# Reading the interface between a minibinder and a bacterial globin

The target was a bacterial globin, a member of the heme-binding protein family.

Target sequence: MSDQHPRYFRDPSDPIYTPADGPRGTVAPYRGLYEIMGEDNIKTMLRDFYRKLGTSKIAGMFTGDLDKASERSALFFIGLMGGPPLYHQTYGPPRMRARHIPFRITEDFRQEWLRLFNEVLDDSDRYQFPDAHLPEFRAFLEGFSSWMVNSEGP

Starting binder, 70 residues: MFETISYEEANELVPFSGRSTYLYKDGKDIWEFLIKDGDDKYLLRVILNEDDTTKFQKRKLTDEEYEKLR

Structure prediction before any mutation:
């Protein structure tokens, strides 16, 4: 029997796992990015990313309408990147770590998530993403995603 | 109509049949997943409460209800 069916939900009776090297200090994205890129480019970037997630080895964690999920994610990123606080206006305060609590997020999951996001960023010209701000945005993704890890194992 | 189920039962309902919805209402996050498990069809609901507790629920669907949601 192949055990390729990872548990989708985190066991709520388990203590929330925090990796030994913990959540890392984070650099916020450059807040001028929204003005430079525009809302549509940020949305397209997240849609491309979610479509990659949907065909990846972690696709089992991304069910349903990925375009709608990407739009929700884009509202969050727009606010971080200097745009209007659309996520907050729609979903209240962005409690991102808490909102991932029901779902099993491991370090292996995080590494694939990062790999795919970085592949999208490697095509930065497609989204009018200024090259000067890519290194700090990649560092932000590292720190941000480390806060989402809540489970041990693969 | 919805019955509370355990974490173990919720995980036994995977893989999902595809369609899902999400909403935020009254301080709660609510996900619903359309599930086909052999001949049985369900709506799986996951609720994240304001205090970060999680509740799993399911509702059995008739074939007619499932086709309307699919």

The site on the target combined an N-terminal loop, Arg7 to Pro12, with a loop around Thr63 and a partly helical stretch from Tyr87 to Phe103. The binder faced it with its first helix and four strands. Every verdict on binding here, like every structure, came from prediction rather than measurement. Each mutant was built on the incumbent, the best design so far, and its swaps were kept only if it took that place.

## Mutant 1

L44V+L48E was predicted to underperform the incumbent by a wide margin. These binder strand leucines had rested on target Phe9 and Pro102, respectively. The mutant could not be placed reliably, so I can only infer that shortening one hydrophobic contact and charging the other was costly.

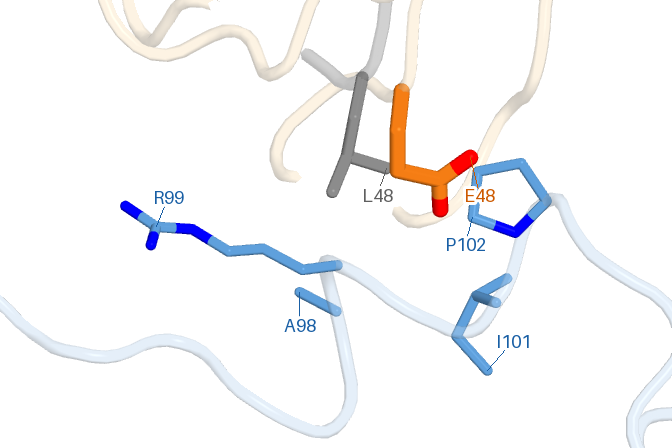
L48E with target Ala98, Arg99, Ile101 and Pro102, showing the old side chain in gray, the new in orange and the target in blue. Throughout, dashed lines are the polar contacts of just the one model drawn; the description keeps to bonds found in a majority of the models.

## Mutant 2

N11Q+R19H+Y24E appeared to leave predicted binding about the same. In the binder helix, Gln11 preserved the hydrogen bonds to the backbone of target Tyr8 and Phe9. On the first strand, Glu24 largely lost target Tyr91 while binder His19 met target Asp65, so gains may have offset losses.

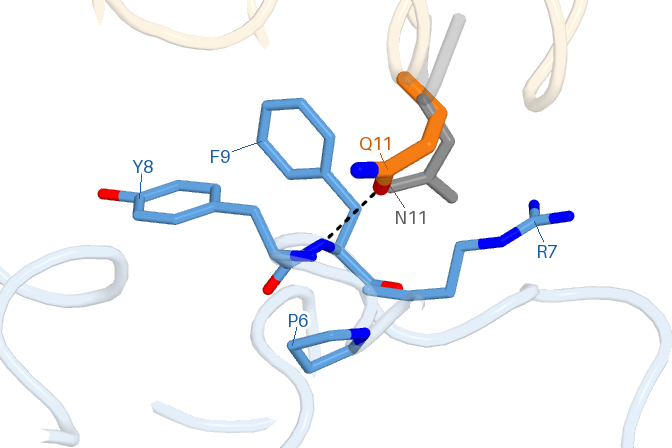
N11Q beside target Pro6, Arg7, Tyr8 and Phe9.

## Mutant 3

Y7G+F16D+T54I likely made the modelled binder neither tighter nor looser. Removing binder Tyr7 gave up broad contact with the target's N-terminal loop, and binder Asp16 only grazed target Thr63. Binder Ile54 perhaps compensated, reaching target Pro12 and Ile101 as well as Pro102.

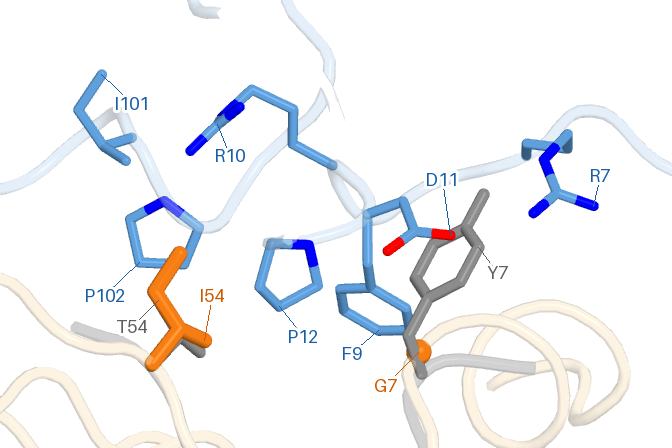
Y7G+T54I with target Arg7, Phe9, Pro12, Ile101 and Pro102.

## Mutant 4

Next came N11L+L48M, and the result was a looser predicted binder, with no dependable pose. Leucine cannot make the side-chain hydrogen bonds that binder Asn11 offered the backbone of target Tyr8 and Phe9. That is a plausible cause, although methionine could also have disturbed the fit against target Pro102.

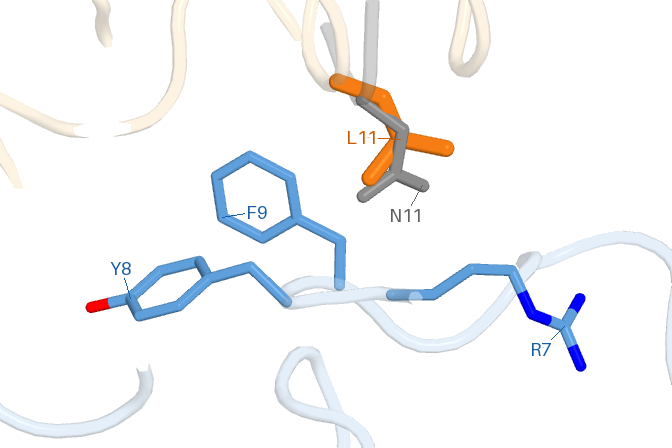
N11L with target Arg7, Tyr8 and Phe9.

## Mutant 5

Against the incumbent, Y7F+N11Q was computed to be roughly equivalent. Binder Phe7 lost the hydrogen bond to target Arg7 but still lay along the loop from Phe9 to Pro12. Binder Gln11 bonded to the target backbone at Pro6 and Phe9, suggesting that a longer amide could serve here.

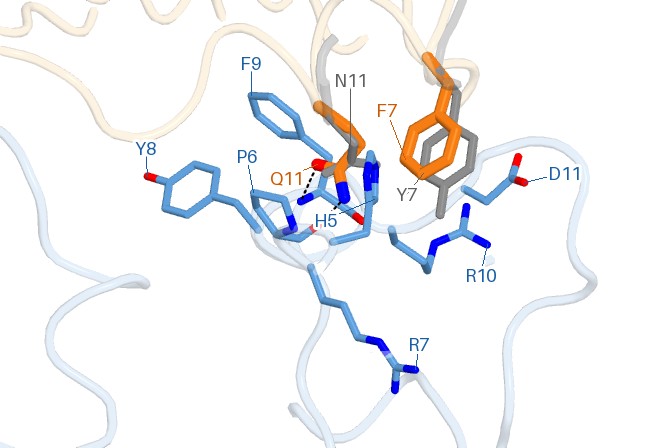
Y7F+N11Q along target His5 through Asp11.

## Mutant 6

A10G+D29N fell far short of the incumbent in prediction. Binder Ala10 had touched target Phe9, and binder Asp29, on the second strand, had formed a salt bridge with target Arg99. No trustworthy pose emerged, but glycine removes a methyl group and weakens helices, while asparagine removes the charge. Either could have mattered.

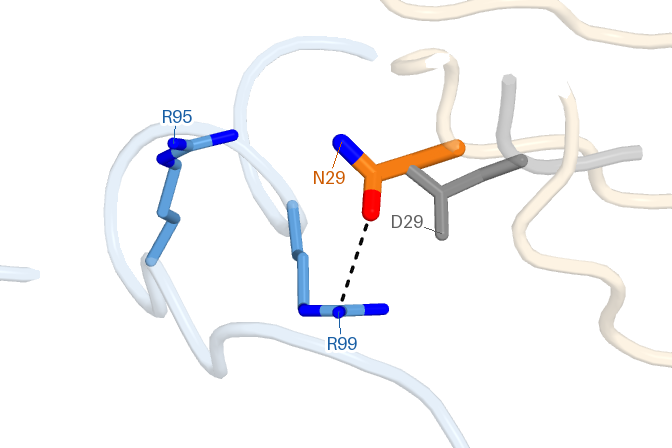
D29N with target Arg95 and Arg99.

## Mutant 7

Y7K+P15G+L44P appeared to impair predicted binding severely, leaving the placement uncertain. Binder Tyr7 and Leu44 had both contacted target Phe9, whereas binder Pro15 had no consistent partner. I suspect the new proline, which interrupts a strand's backbone hydrogen bonding, but the swaps were not separated.

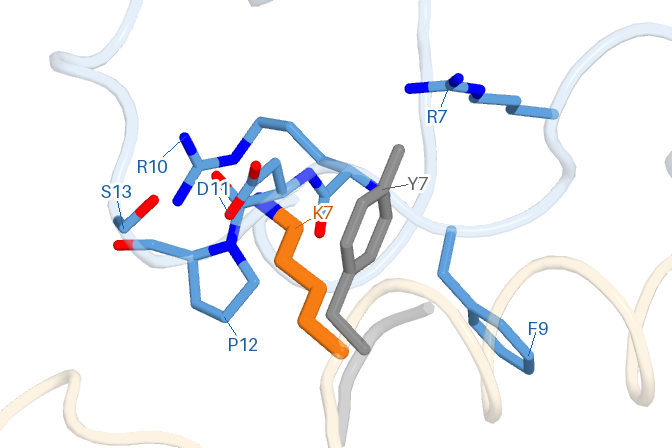
Y7K laid onto the earlier design's pose, with target Arg7 and Phe9 through Ser13.

## Mutant 8

F33P+L48D likely made the binder much looser, by prediction. Binder Phe33 had lain against target Tyr8 and Phe9, and binder Leu48 against target Pro102. Without a credible complex, my inference is that proline removed an aromatic contact and strained the sheet, while aspartate suited a nonpolar neighbor poorly.

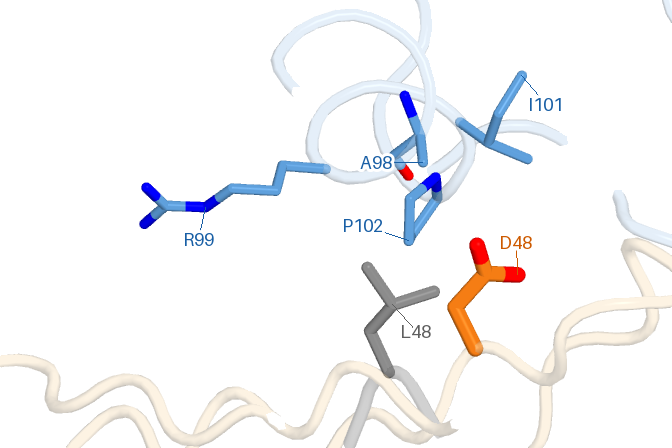
L48D with target Ala98, Arg99, Ile101 and Pro102.

## Mutant 9

With G18S+R19K, the result was a tighter predicted binder, which became the incumbent. Binder Gly18, on the first strand, had shared a backbone hydrogen bond with target Gly64, which binder Arg19 brushed. Both replacements merely skimmed target Thr63. Binder Tyr7 gained a hydrogen bond to target Asp11 but left Phe9. These contacts do not really explain the gain.

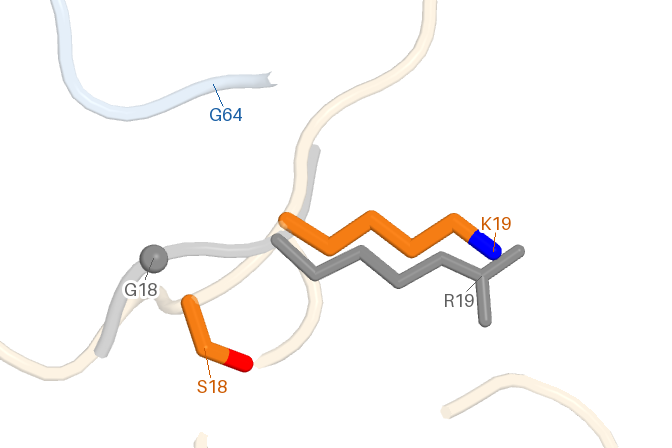
G18S+R19K near target Gly64.

## Mutant 10

Compared with the new incumbent, W31Y+F56V was computed to be far worse. Binder Trp31 had spanned target Pro102 and Phe103, but tyrosine reached only Phe103. Binder Val56 lost the phenylalanine's contacts with target Phe9 and Pro12. Shrinking both strand residues probably left two hydrophobic patches poorly covered.

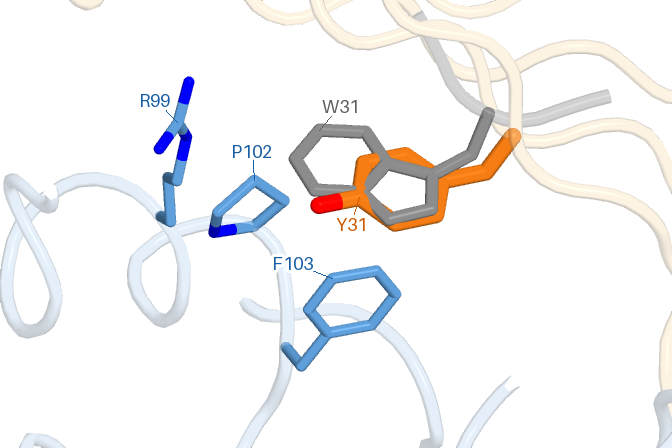
W31Y with target Arg99, Pro102 and Phe103.

## Mutant 11

N11D+S17W+D52S underperformed the incumbent in prediction. Binder Asp11 kept the hydrogen bonds to the target backbone, and binder Trp17, in a loop, settled against target Thr63 and Gly64. Binder Ser52, however, lost the salt bridge to target Arg95 and most contact with Ile101, which may have outweighed the added packing.

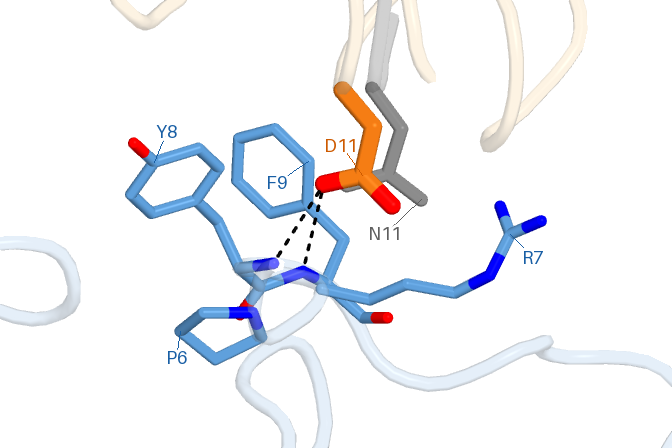
N11D beside target Pro6, Arg7, Tyr8 and Phe9.

## Mutant 12

Y24K+L44M appeared to weaken predicted binding. Binder Tyr24 had leaned on target Tyr91, whereas lysine brought a positive charge close to target Arg99. Binder Met44 still reached target Phe9, so repulsion and the missing ring seem the likelier causes, though binder Tyr7 also lost its hydrogen bonds.

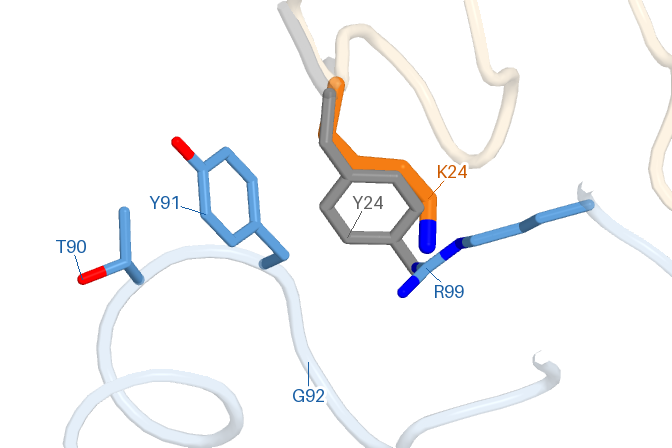
Y24K with target Thr90, Tyr91, Gly92 and Arg99.

## Mutant 13

S18G+W31Q+D52L likely loosened the modelled complex, and the pose shifted. Binder Gln31 bonded to the backbone of target Arg99 and kept Phe103, but lost Pro102. Binder Leu52 left target Arg95 and Ile101 for Ile16, while binder Gly18 made only glancing contact. Losing the broad indole ring may have let the binder slide.

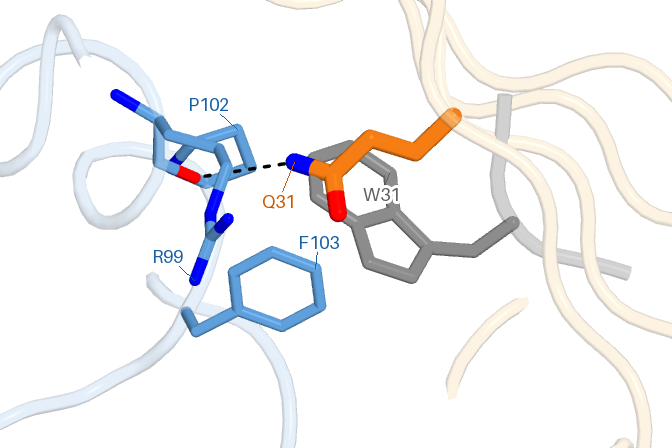
W31Q with target Arg99, Pro102 and Phe103.

## Mutant 14

The next pair, A10L+W31F, gave a far looser predicted binder that could not be positioned with confidence. Leucine added bulk where binder Ala10 met target Phe9, and phenylalanine offered less surface than binder Trp31 had to target Pro102 and Phe103. Crowding, poorer coverage or both could have been responsible.

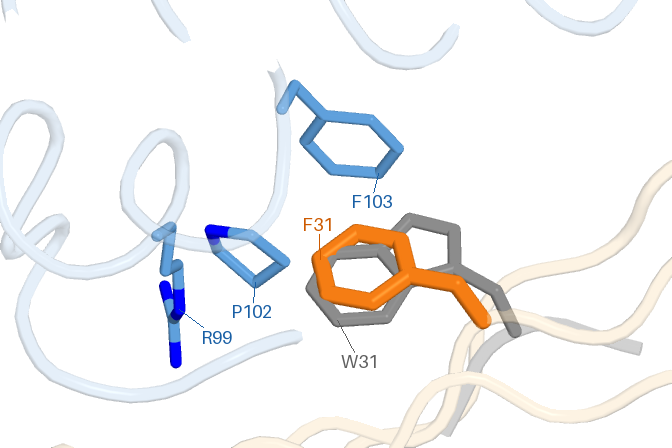
W31F with target Arg99, Pro102 and Phe103.

## Mutant 15

Set against the incumbent, A10K+E12L was predicted to be worse. Binder Lys10 still touched target Phe9, and position 12 had no steady partner before or after. Binder Asn11, though, lost its hydrogen bonds to the backbone of target Tyr8 and Phe9, as if its longer neighbor held the loop away.

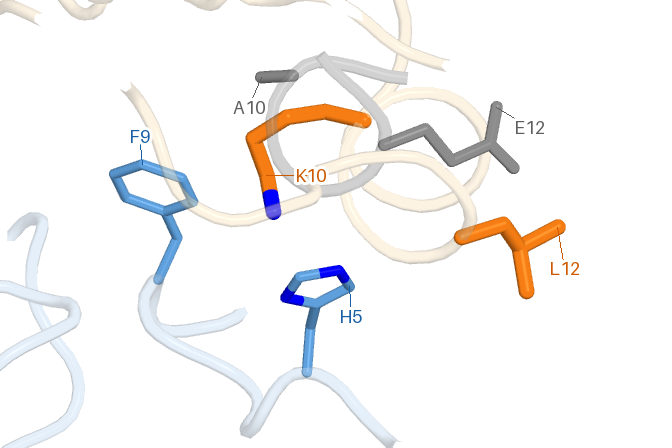
A10K+E12L with target His5 and Phe9.

## Mutant 16

Y7F+L44I was predicted to trail the incumbent. Binder Phe7 lay along the target loop without tyrosine's hydrogen bonds to Arg7 and Asp11. Binder Ile44 lost target Phe9, and binder Asn11 lost its bonds to the target backbone. Since Y7F was tolerated in mutant 5, I lean toward isoleucine's different branching as the cause, although the background differed.

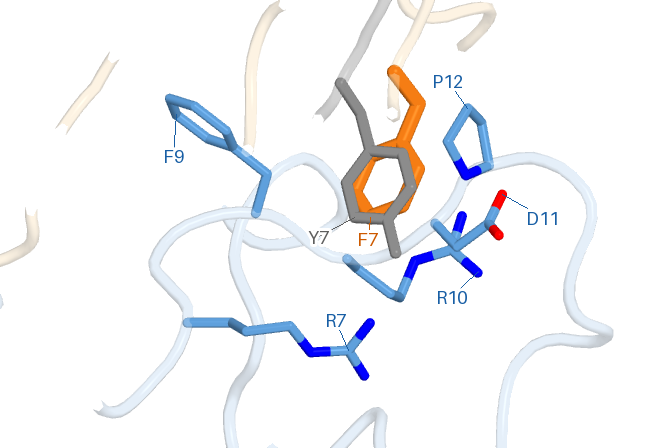
Y7F with target Arg7 and Phe9 through Pro12.

## Mutant 17

A10L+D29S appeared to damage predicted binding greatly. Binder Ser29 could not keep the salt bridge to target Arg99. Binder Leu10 stayed on target Phe9, but binder Asn11 again lost its bonds to the target backbone, echoing the lysine in mutant 15. Both lost charge and added bulk may have contributed.

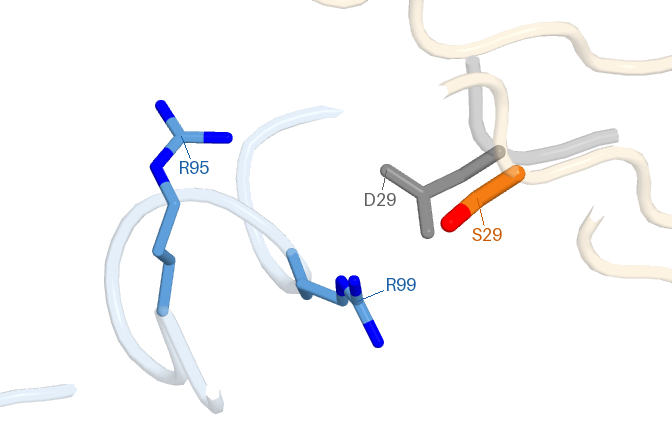
D29S with target Arg95 and Arg99.

## Mutant 18

M1G+S17A+D52L likely made the binder tighter, by prediction, and was carried forward. On the fourth strand, binder Leu52 traded the salt bridge with target Arg95 and contact with Ile101 for packing against Ala98. Binder Ala17 settled onto target Thr63, while position 1 stayed uninvolved. Target Arg99 gained a hydrogen bond from binder Tyr22 and contact with Trp31. Better nonpolar fit may have helped, but D52L had also appeared in the weaker mutant 13, so context evidently mattered.

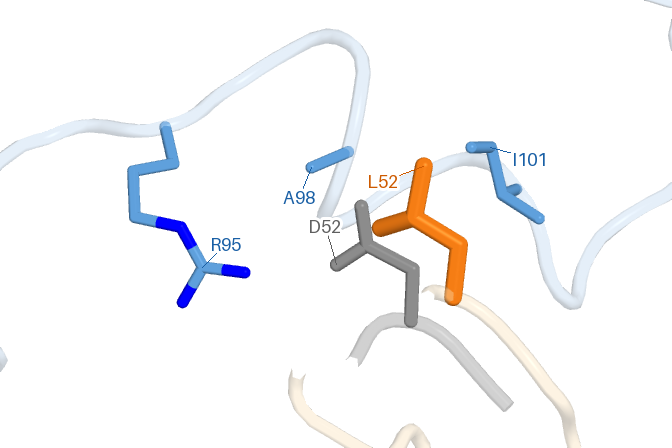
D52L with target Arg95, Ala98 and Ile101.

## Mutant 19

Then came Y22F+L23R, which gave a tighter predicted binder and became the incumbent. Binder Phe22 gave up the hydrogen bond to target Arg99 but packed against Arg72, Tyr91 and Arg99. Binder Tyr24 gained target Pro93, while binder Ala17 lost target Thr63. The plain ring may have fitted better between the arginines. Binder position 23 made no lasting contact either way, though an indirect effect remains possible.

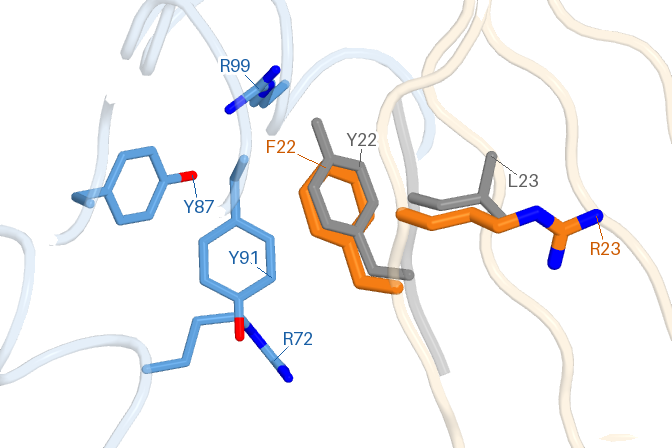
Y22F+L23R with target Arg72, Tyr87, Tyr91 and Arg99.

## The resulting design

Mutant 19 was the best overall, carrying M1G+S17A+G18S+R19K+Y22F+L23R+D52L. It was predicted to bind far better than the starting design, with a confidently modelled interface.

Final sequence: GFETISYEEANELVPFASKSTFRYKDGKDIWEFLIKDGDDKYLLRVILNEDLTTKFQKRKLTDEEYEKLR

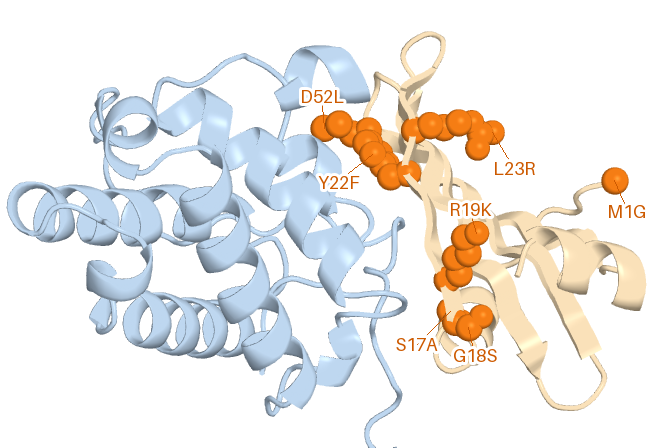
The whole final complex, with the target pale blue, the binder pale orange and side chains that differ from the start as orange spheres.

## What this target wants from a binder

The predictions favored a hydrophobic cradle for target Phe9, built from binder Ala10, Val14, Phe33, Leu44, Val46 and Phe56. Beside it, they favored an amide at binder position 11, asparagine or glutamine, bonding to the target loop's backbone. A second patch, target Ile101 to Phe103, was best served by binder Trp31 and Leu48, with binder Asp29 pairing with nearby target Arg95 and Arg99.

Gains came with swaps around those anchors, including binder Phe22 against target Tyr91 and binder Leu52 against target Ala98. The rings of binder Tyr7 and Tyr24 could be spared in some combinations.

Every mutant combined swaps, so rules for single positions remain inferences. Still, the predictions argued against replacing binder Ala10 or Leu44, shrinking Trp31 or neutralizing Asp29. They also disfavored acids at binder position 48, prolines within the strands, and a positive charge close to target Arg99.